Designing a nanobody against a bacterial DUF3781 domain-containing protein

This site poses a problem of mixed chemistry: its largely helical surface sets hydrophobic side chains among many glutamates and the occasional lysine. A binder has to cover the greasy parts while accommodating the charges beside them. Every structure and outcome here is a model's prediction, with no experiment behind it.

The target, a bacterial DUF3781 domain-containing protein: MNEALKVSITKGFKNTLLGFVRIRKNLDVTHFSDIETEAFIEEILLSTPLEDIETKGKNHYFRCVEKNAILTVNAHRLTIITAKTINNSLRTKKVT

The starting nanobody: EVQLAESGGGLVEPGGSLRLSCAASGRTVSDLTVGWGRQAPGKQRELVATIFILGGIYYVDSVKGRFTISRDNAKNTVYLQMNSLKPEDTAVYYCNALGRDDGGARFESWGQGTQVTVSS

In silico complex, binder last:
Amino acid sequence: MNEALKVSITKGFKNTLLGFVRIRKNLDVTHFSDIETEAFIEEILLSTPLEDIETKGKNHYFRCVEKNAILTVNAHRLTIITAKTINNSLRTKKVT
Amino acid sequence: EVQLAESGGGLVEPGGSLRLSCAASGRTVSDLTVGWGRQAPGKQRELVATIFILGGIYYVDSVKGRFTISRDNAKNTVYLQMNSLKPEDTAVYYCNALGRDDGGARFESWGQGTQVTVSS
């Protein structure tokens, strides 16, 4: 993982707007519009320091303390496959 | 659809400054990820700077500390302030916008480009 790859993921993630419904629910931002959701995802991905991104197989785990979010990005599909708040991850609950 | 019009290129001496403008029409720049790419002769186009919807900013390492991207929502325009210009900054500079249409499909648009030449 490097800064250029992080920016490429941020510009190119392929989630549909329907997929944003689940992301909003999991991040407790159900009042966000589609544009606000897109912008929030971009901000999470960009503001996550490289040292807080763990790569495990084909997945990148963006642990963004500043925005209270963990996003999992699948590098092959270029999609966000899980989203959760850090408080929920500390409680070890699944949100599938 | 968004149309992008670049301006502000020109010939400048090493160490000089230029400000590029990217005027957008058809869409509001605050709803778009807007940036600048450049292409030098015989090279591939490279990303230079990006300003994201909430104002997050990225620069390629070769321009950090010298170039500043900014956005003026009232004028629907994105700027690239280029300071301490070097001969290796010589390229055609292109404005780039990423967004989604009303159906949710992603689009990418590029402007026509503006020439920047840095030579003594």

Numbering runs sequentially along each chain, without an antibody scheme. Every swap is in the binder, and each design is compared with the template, the best design so far.

Q: Binder Y58, in CDR2, rests against target E3 and V7. Quick sanity check on Y58L: predicted gain, loss, or wash?

A: Wash, so the template stays. The pose shifts, bringing leucine against target L46 and S47. Another sizeable hydrophobic side chain apparently serves here.

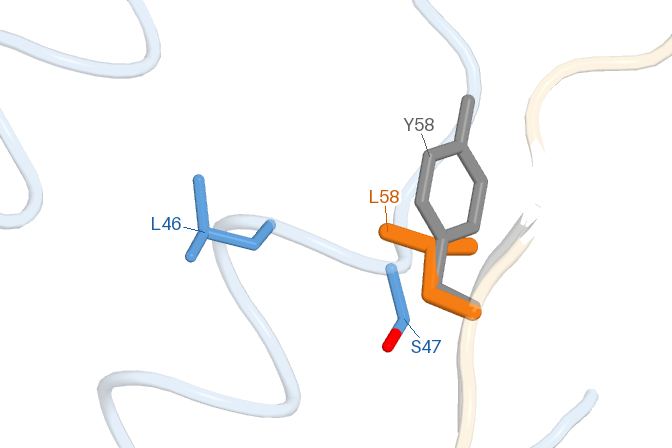
Y58L beside target L46 and S47, with the old side chain gray, the new one orange and target residues blue. Dashes in these pictures mark polar contacts in a single prediction; only those that persist from model to model count as bonds in the text.

Q: Binder R106, in CDR3, hydrogen-bonds to the backbone of target K11 and F13 and forms a salt bridge with E38. Is the predicted effect of R106L on affinity positive, negative, or null?

A: Strongly negative. The model cannot place this binder reliably. Leucine has neither a charge nor side-chain hydrogen-bond donors, which probably explains the loss.

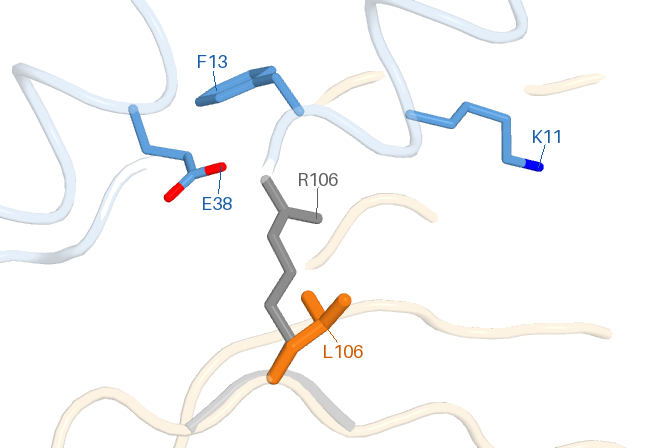
R106L with target K11, F13 and E38.

Q: Given those same arginine contacts, could you assess whether R106S makes a better or a worse binder in the model?

A: A much worse binder, again with no dependable pose. Serine is polar but short and neutral, so this position seems to need arginine's reach and charge.

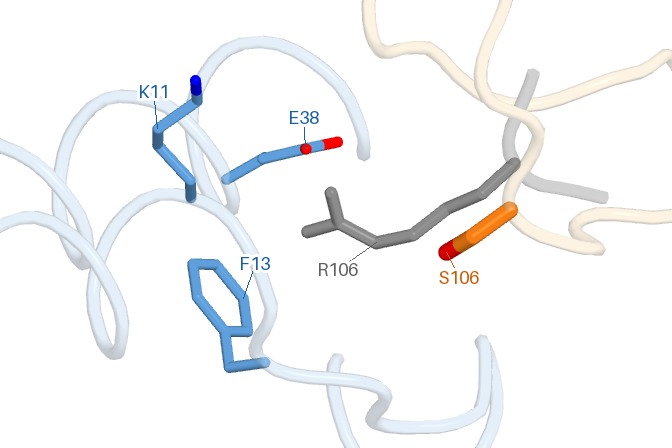
R106S with target K11, F13 and E38.

Q: Binder G56, in CDR2, has no lasting contact with the target. Up, down, or flat: how does G56P affect predicted binding?

A: Flat, and the swap is not kept. Proline only grazes target L46, and the loop appears to tolerate its rigidity.

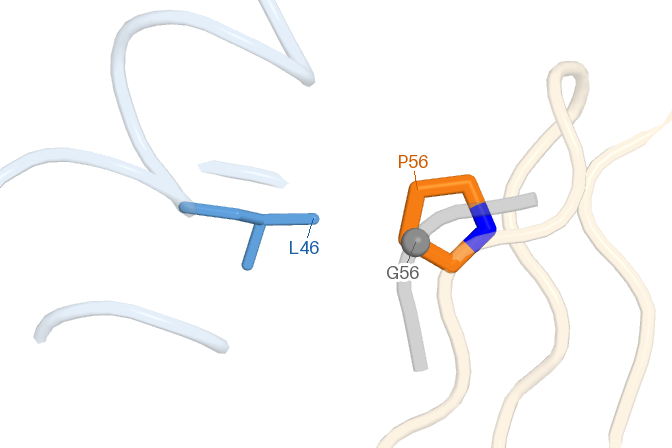
G56P beside target L46.

Q: Binder Y58 still lies against target E3 and V7. Quick check on Y58N: predicted gain, loss, or wash?

A: A large loss, with no settled pose. Since leucine is tolerated, small, polar asparagine probably offers too little hydrophobic surface.

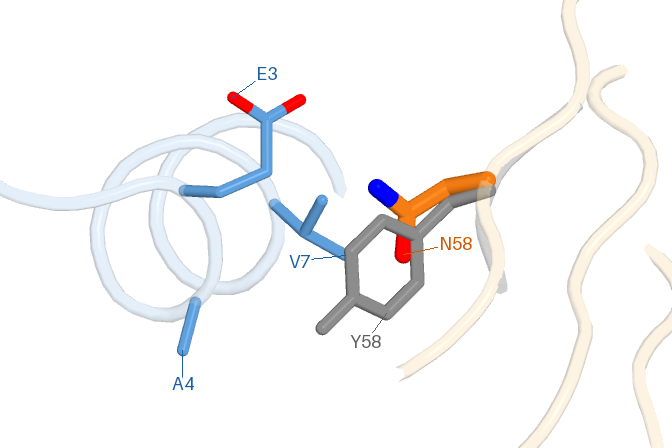
Y58N with target E3, A4 and V7.

Q: Binder F52, in CDR2, contacts target T10, K11, E42 and L46, while binder L98, in CDR3, contacts K11. Is the predicted effect of F52Y plus L98I positive, negative, or null?

A: Strongly negative, and the placement becomes uncertain. An added hydroxyl or a branch nearer the backbone could disturb the packing, but the two swaps cannot be judged separately.

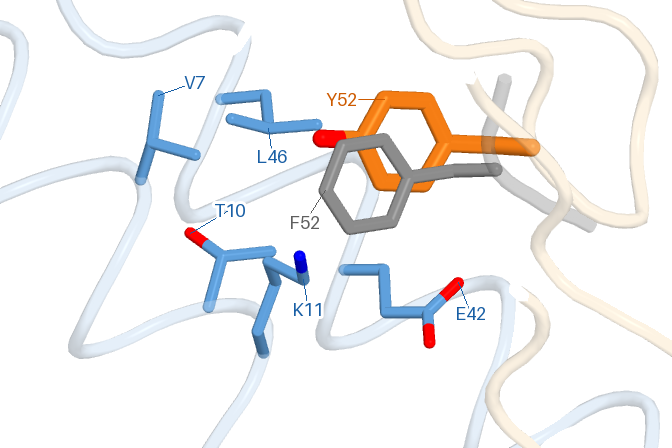
F52Y with target V7, T10, K11, E42 and L46.

Q: Binder G104, in CDR3, just brushes target L17. Does G104K make a better or a worse binder in the model?

A: A better binder, which becomes the template. Lysine itself still only brushes L17, but binder R100 trades target N15 and L17 for F20 and D34, and binder D102 gains a hydrogen bond to the D34 backbone. The benefit may come from a reshaped loop, or from extra positive charge near an acidic surface.

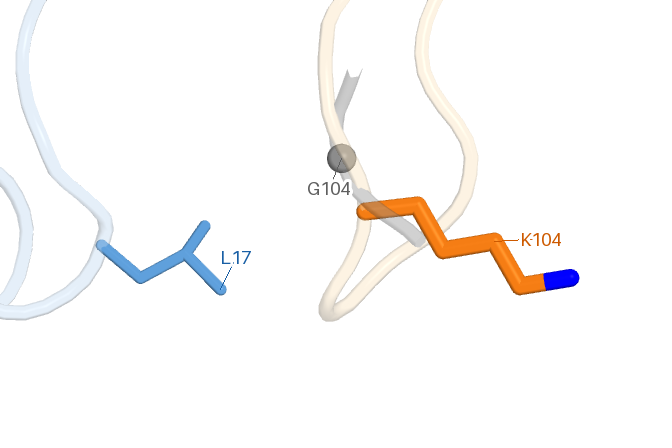
G104K beside target L17.

Q: The backbone of binder G103, in CDR3, hydrogen-bonds to target D34. Up, down, or flat: how does G103M affect predicted binding?

A: Flat, leaving the template unchanged. Methionine finds no steady partner, and CDR3 loses contacts with target D34 and I35. Binder F52 picks up target V7, and binder I53 picks up E38 and E42, perhaps compensating.

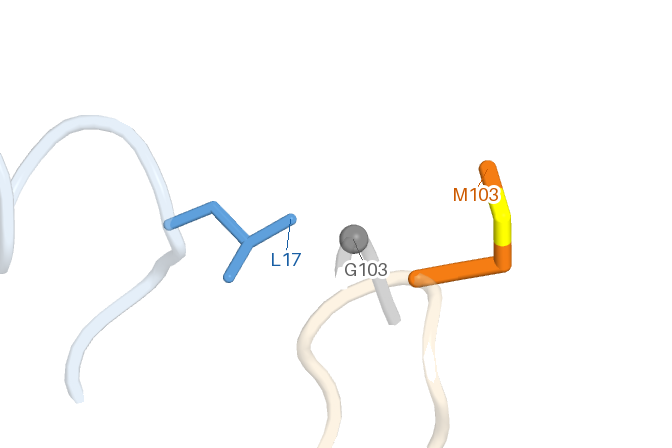
G103M with target L17.

Q: Binder T33, in CDR1, hydrogen-bonds to target E42, and binder L54, in CDR2, lies against A39 and E43. Quick check on T33N plus L54E: predicted gain, loss, or wash?

A: Gain, and both swaps carry forward. N33 keeps the bond to E42, while E54 packs against target F32, E36, A39 and F40, despite the like charge of nearby E43. The pose shifts: binder F52 leaves target T10 and K11 for A39 and E43, and binder framework residue L47 meets target L46. The new fit may outweigh the repulsion, though neither swap can be credited alone.

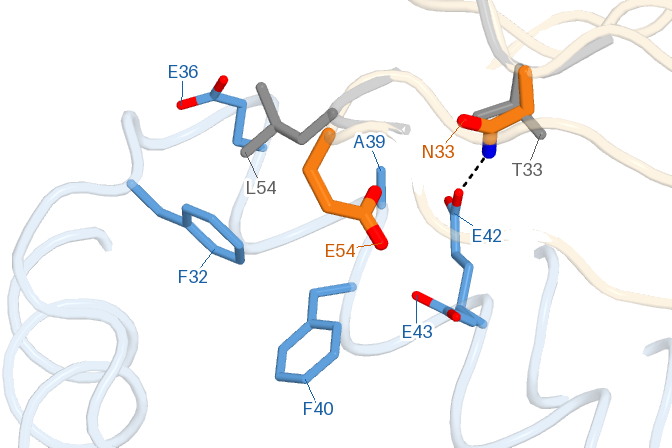
T33N and L54E with target F32, E36, A39, F40, E42 and E43.

Q: Binder L98 now makes only glancing contact with target K11 and E42. Is the predicted effect of L98F positive, negative, or null?

A: Positive, so this is the new template. Phenylalanine packs against both residues, binder N96 hydrogen-bonds to K11, and binder R100 settles against target E38. The larger ring probably fills space along the hydrocarbon stems of the two charged side chains.

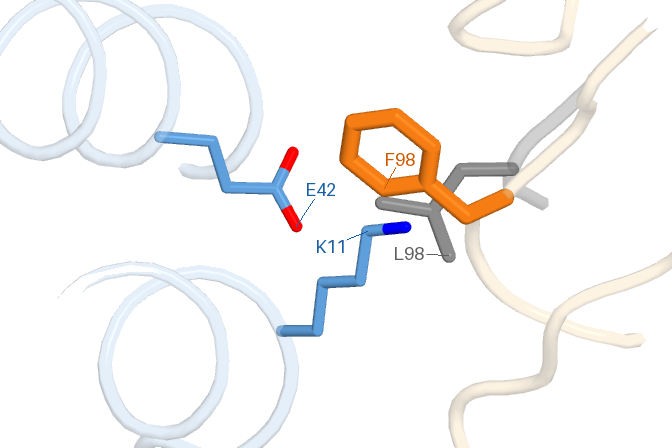
L98F with target K11 and E42.

Q: Binder D102 and A105, both in CDR3, have no persistent target contacts in this template. Does D102R plus A105V make a better or a worse binder in the model?

A: A much worse binder, without a reliable pose. Lost side-chain contacts cannot explain this. Either the charge reversal or the added bulk might disturb the loop.

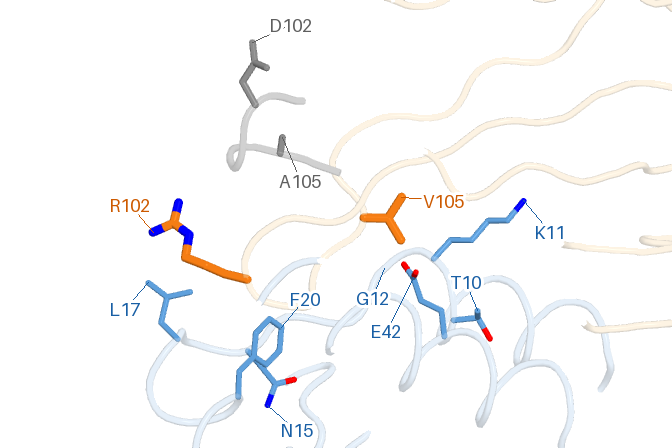
D102R and A105V with target residues including K11, G12, N15 and L17.

Q: Binder F52 sits against target A39, E42 and E43, and binder F98 against K11 and E42. Up, down, or flat: how does F52I plus F98N affect predicted binding?

A: Sharply down, with no clear placement. Removing both rings around E42 probably strips away important packing, though each swap's share is unknown.

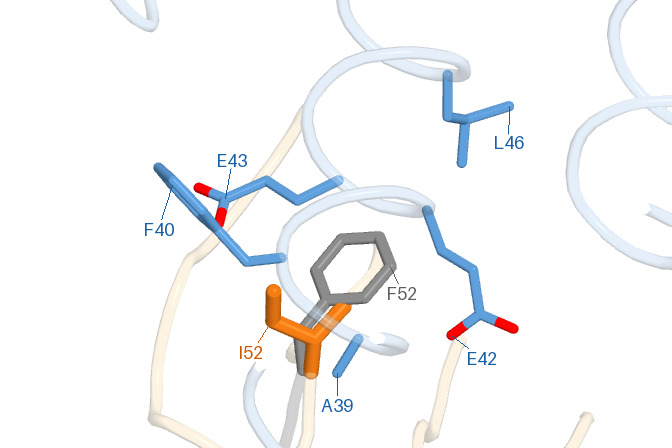
F52I with target A39, F40, E42, E43 and L46.

Q: Binder A105 has no steady hold on the target. Quick check on A105V alone: predicted gain, loss, or wash?

A: A large loss, and the pose is again uncertain. This swap suffices to account for the earlier paired result, leaving D102R's own effect unknown. Branched valine may crowd the loop or distort the backbone next to binder R106.

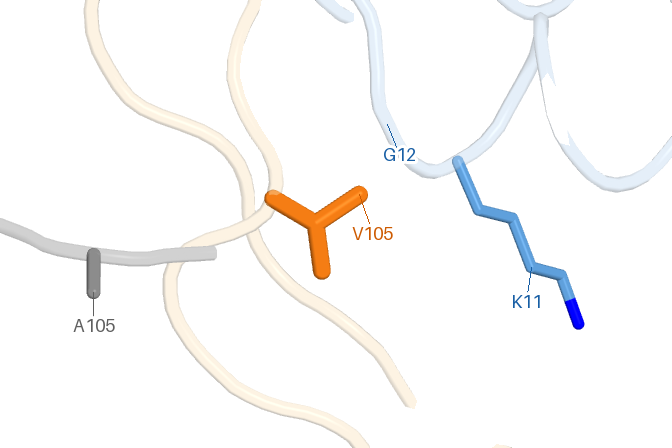
A105V with target K11 and G12.

Q: Binder N33 hydrogen-bonds to target E42, and binder E54 contacts F32, E36, A39 and F40. Is the predicted effect of N33D plus E54D positive, negative, or null?

A: Strongly negative, with no trustworthy pose. D33 would replace a hydrogen-bond donor with a negative charge facing E42, and D54 would have less reach for packing. Either or both could be responsible.

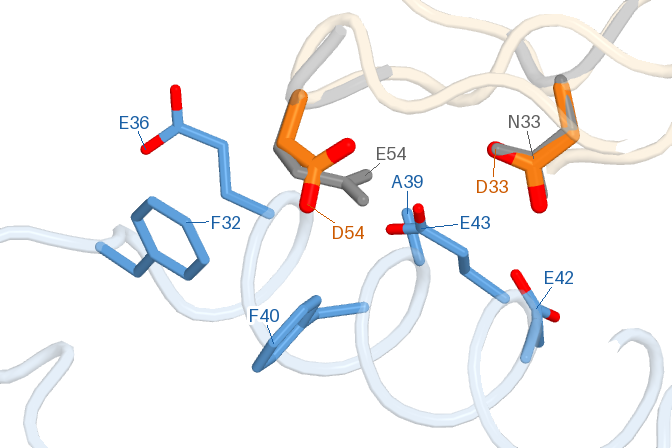
N33D and E54D with target F32, E36, A39, F40, E42 and E43.

Q: Binder Y58 now leans on target L46 and S47. Does Y58G make a better or a worse binder in the model?

A: A much worse binder, which the model cannot position with confidence. Glycine leaves no side chain to cover L46 and may also loosen the backbone.

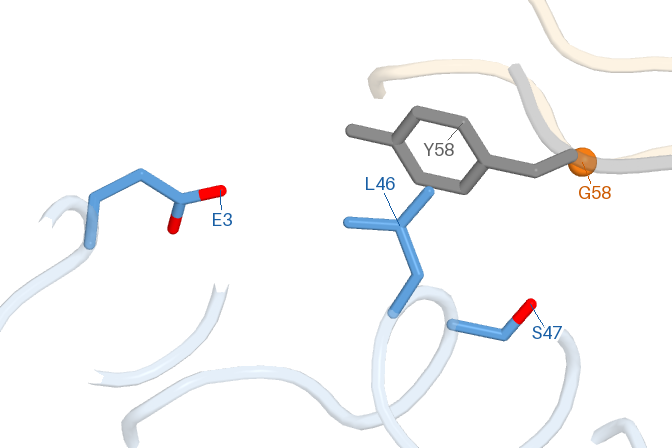
Y58G with target E3, L46 and S47.

Q: Starting from that same tyrosine against target L46 and S47, how does Y58H affect predicted binding: up, down, or flat?

A: Far down. Histidine keeps both contacts and adds a hydrogen bond to S47, so contacts alone do not explain the drop. Taken with leucine, asparagine and glycine, it suggests that hydrophobic bulk matters more here than simply having a ring.

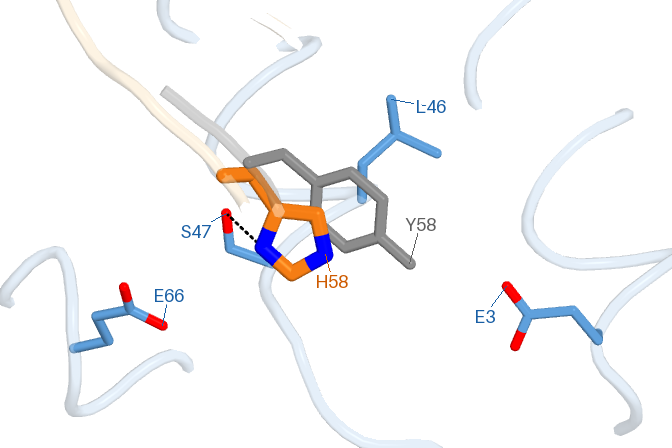
Y58H with target E3, L46, S47 and E66.

Q: Binder I53, in CDR2, nestles against target I35 and A39. Quick check on I53A: predicted gain, loss, or wash?

A: Loss, so the template stands. Alanine scarcely reaches either residue. Binder I57 also loses its backbone hydrogen bond to target K67, and binder K64 its salt bridge to target E66. Isoleucine's bulk probably both covers the patch and steadies the pose.

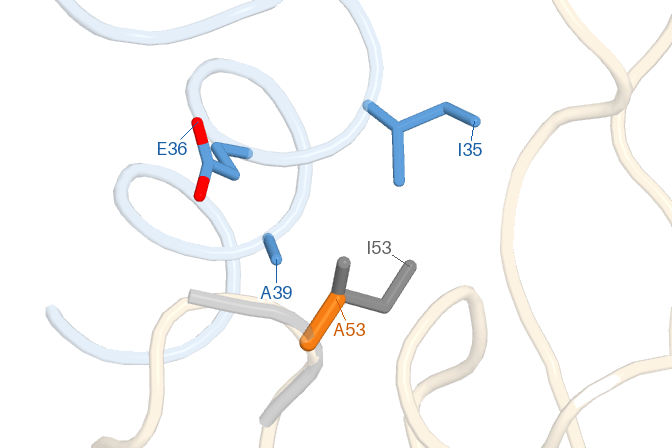
I53A with target I35, E36 and A39.

The best design overall carries T33N, L54E, L98F and G104K. It is predicted to bind far better than the starting nanobody, and its interface is modelled with confidence.

The final nanobody: EVQLAESGGGLVEPGGSLRLSCAASGRTVSDLNVGWGRQAPGKQRELVATIFIEGGIYYVDSVKGRFTISRDNAKNTVYLQMNSLKPEDTAVYYCNAFGRDDGKARFESWGQGTQVTVSS

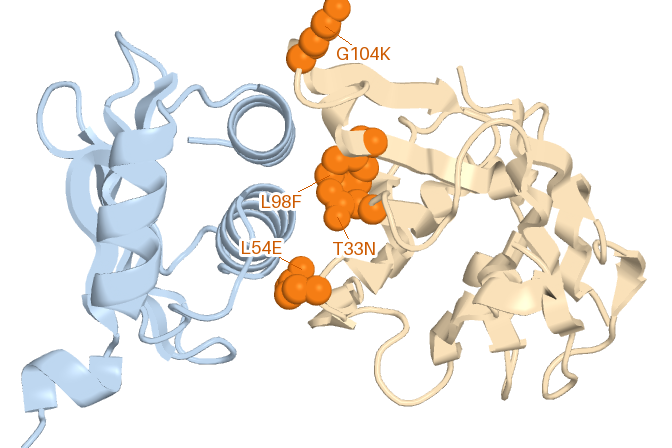
The final complex, with the target pale blue, the binder pale orange and side chains that differ from the start as orange spheres.

For this target, the predictions favor arginine at binder position 106, reaching the backbone of target T10, K11 and F13 and pairing with E38 and E42. Binder R100 also pairs with E38, while binder N96 and E108 engage target K11. Hydrophobic bulk is favored around this polar network: phenylalanine at 98 against K11 and E42, isoleucine at 53 against I35 and A39, and tyrosine at 58 against L46, where leucine is comparable in the starting design. Phenylalanine at 52 looks worth keeping, although it is only ever swapped alongside another residue.

The predictions also favor lysine at 104, and a neutral hydrogen-bond donor at 33 together with glutamate at 54. They argue against short, uncharged replacements for R106, small or more polar residues at 58, trimming I53, valine at 105, and aspartates at 33 and 54 together.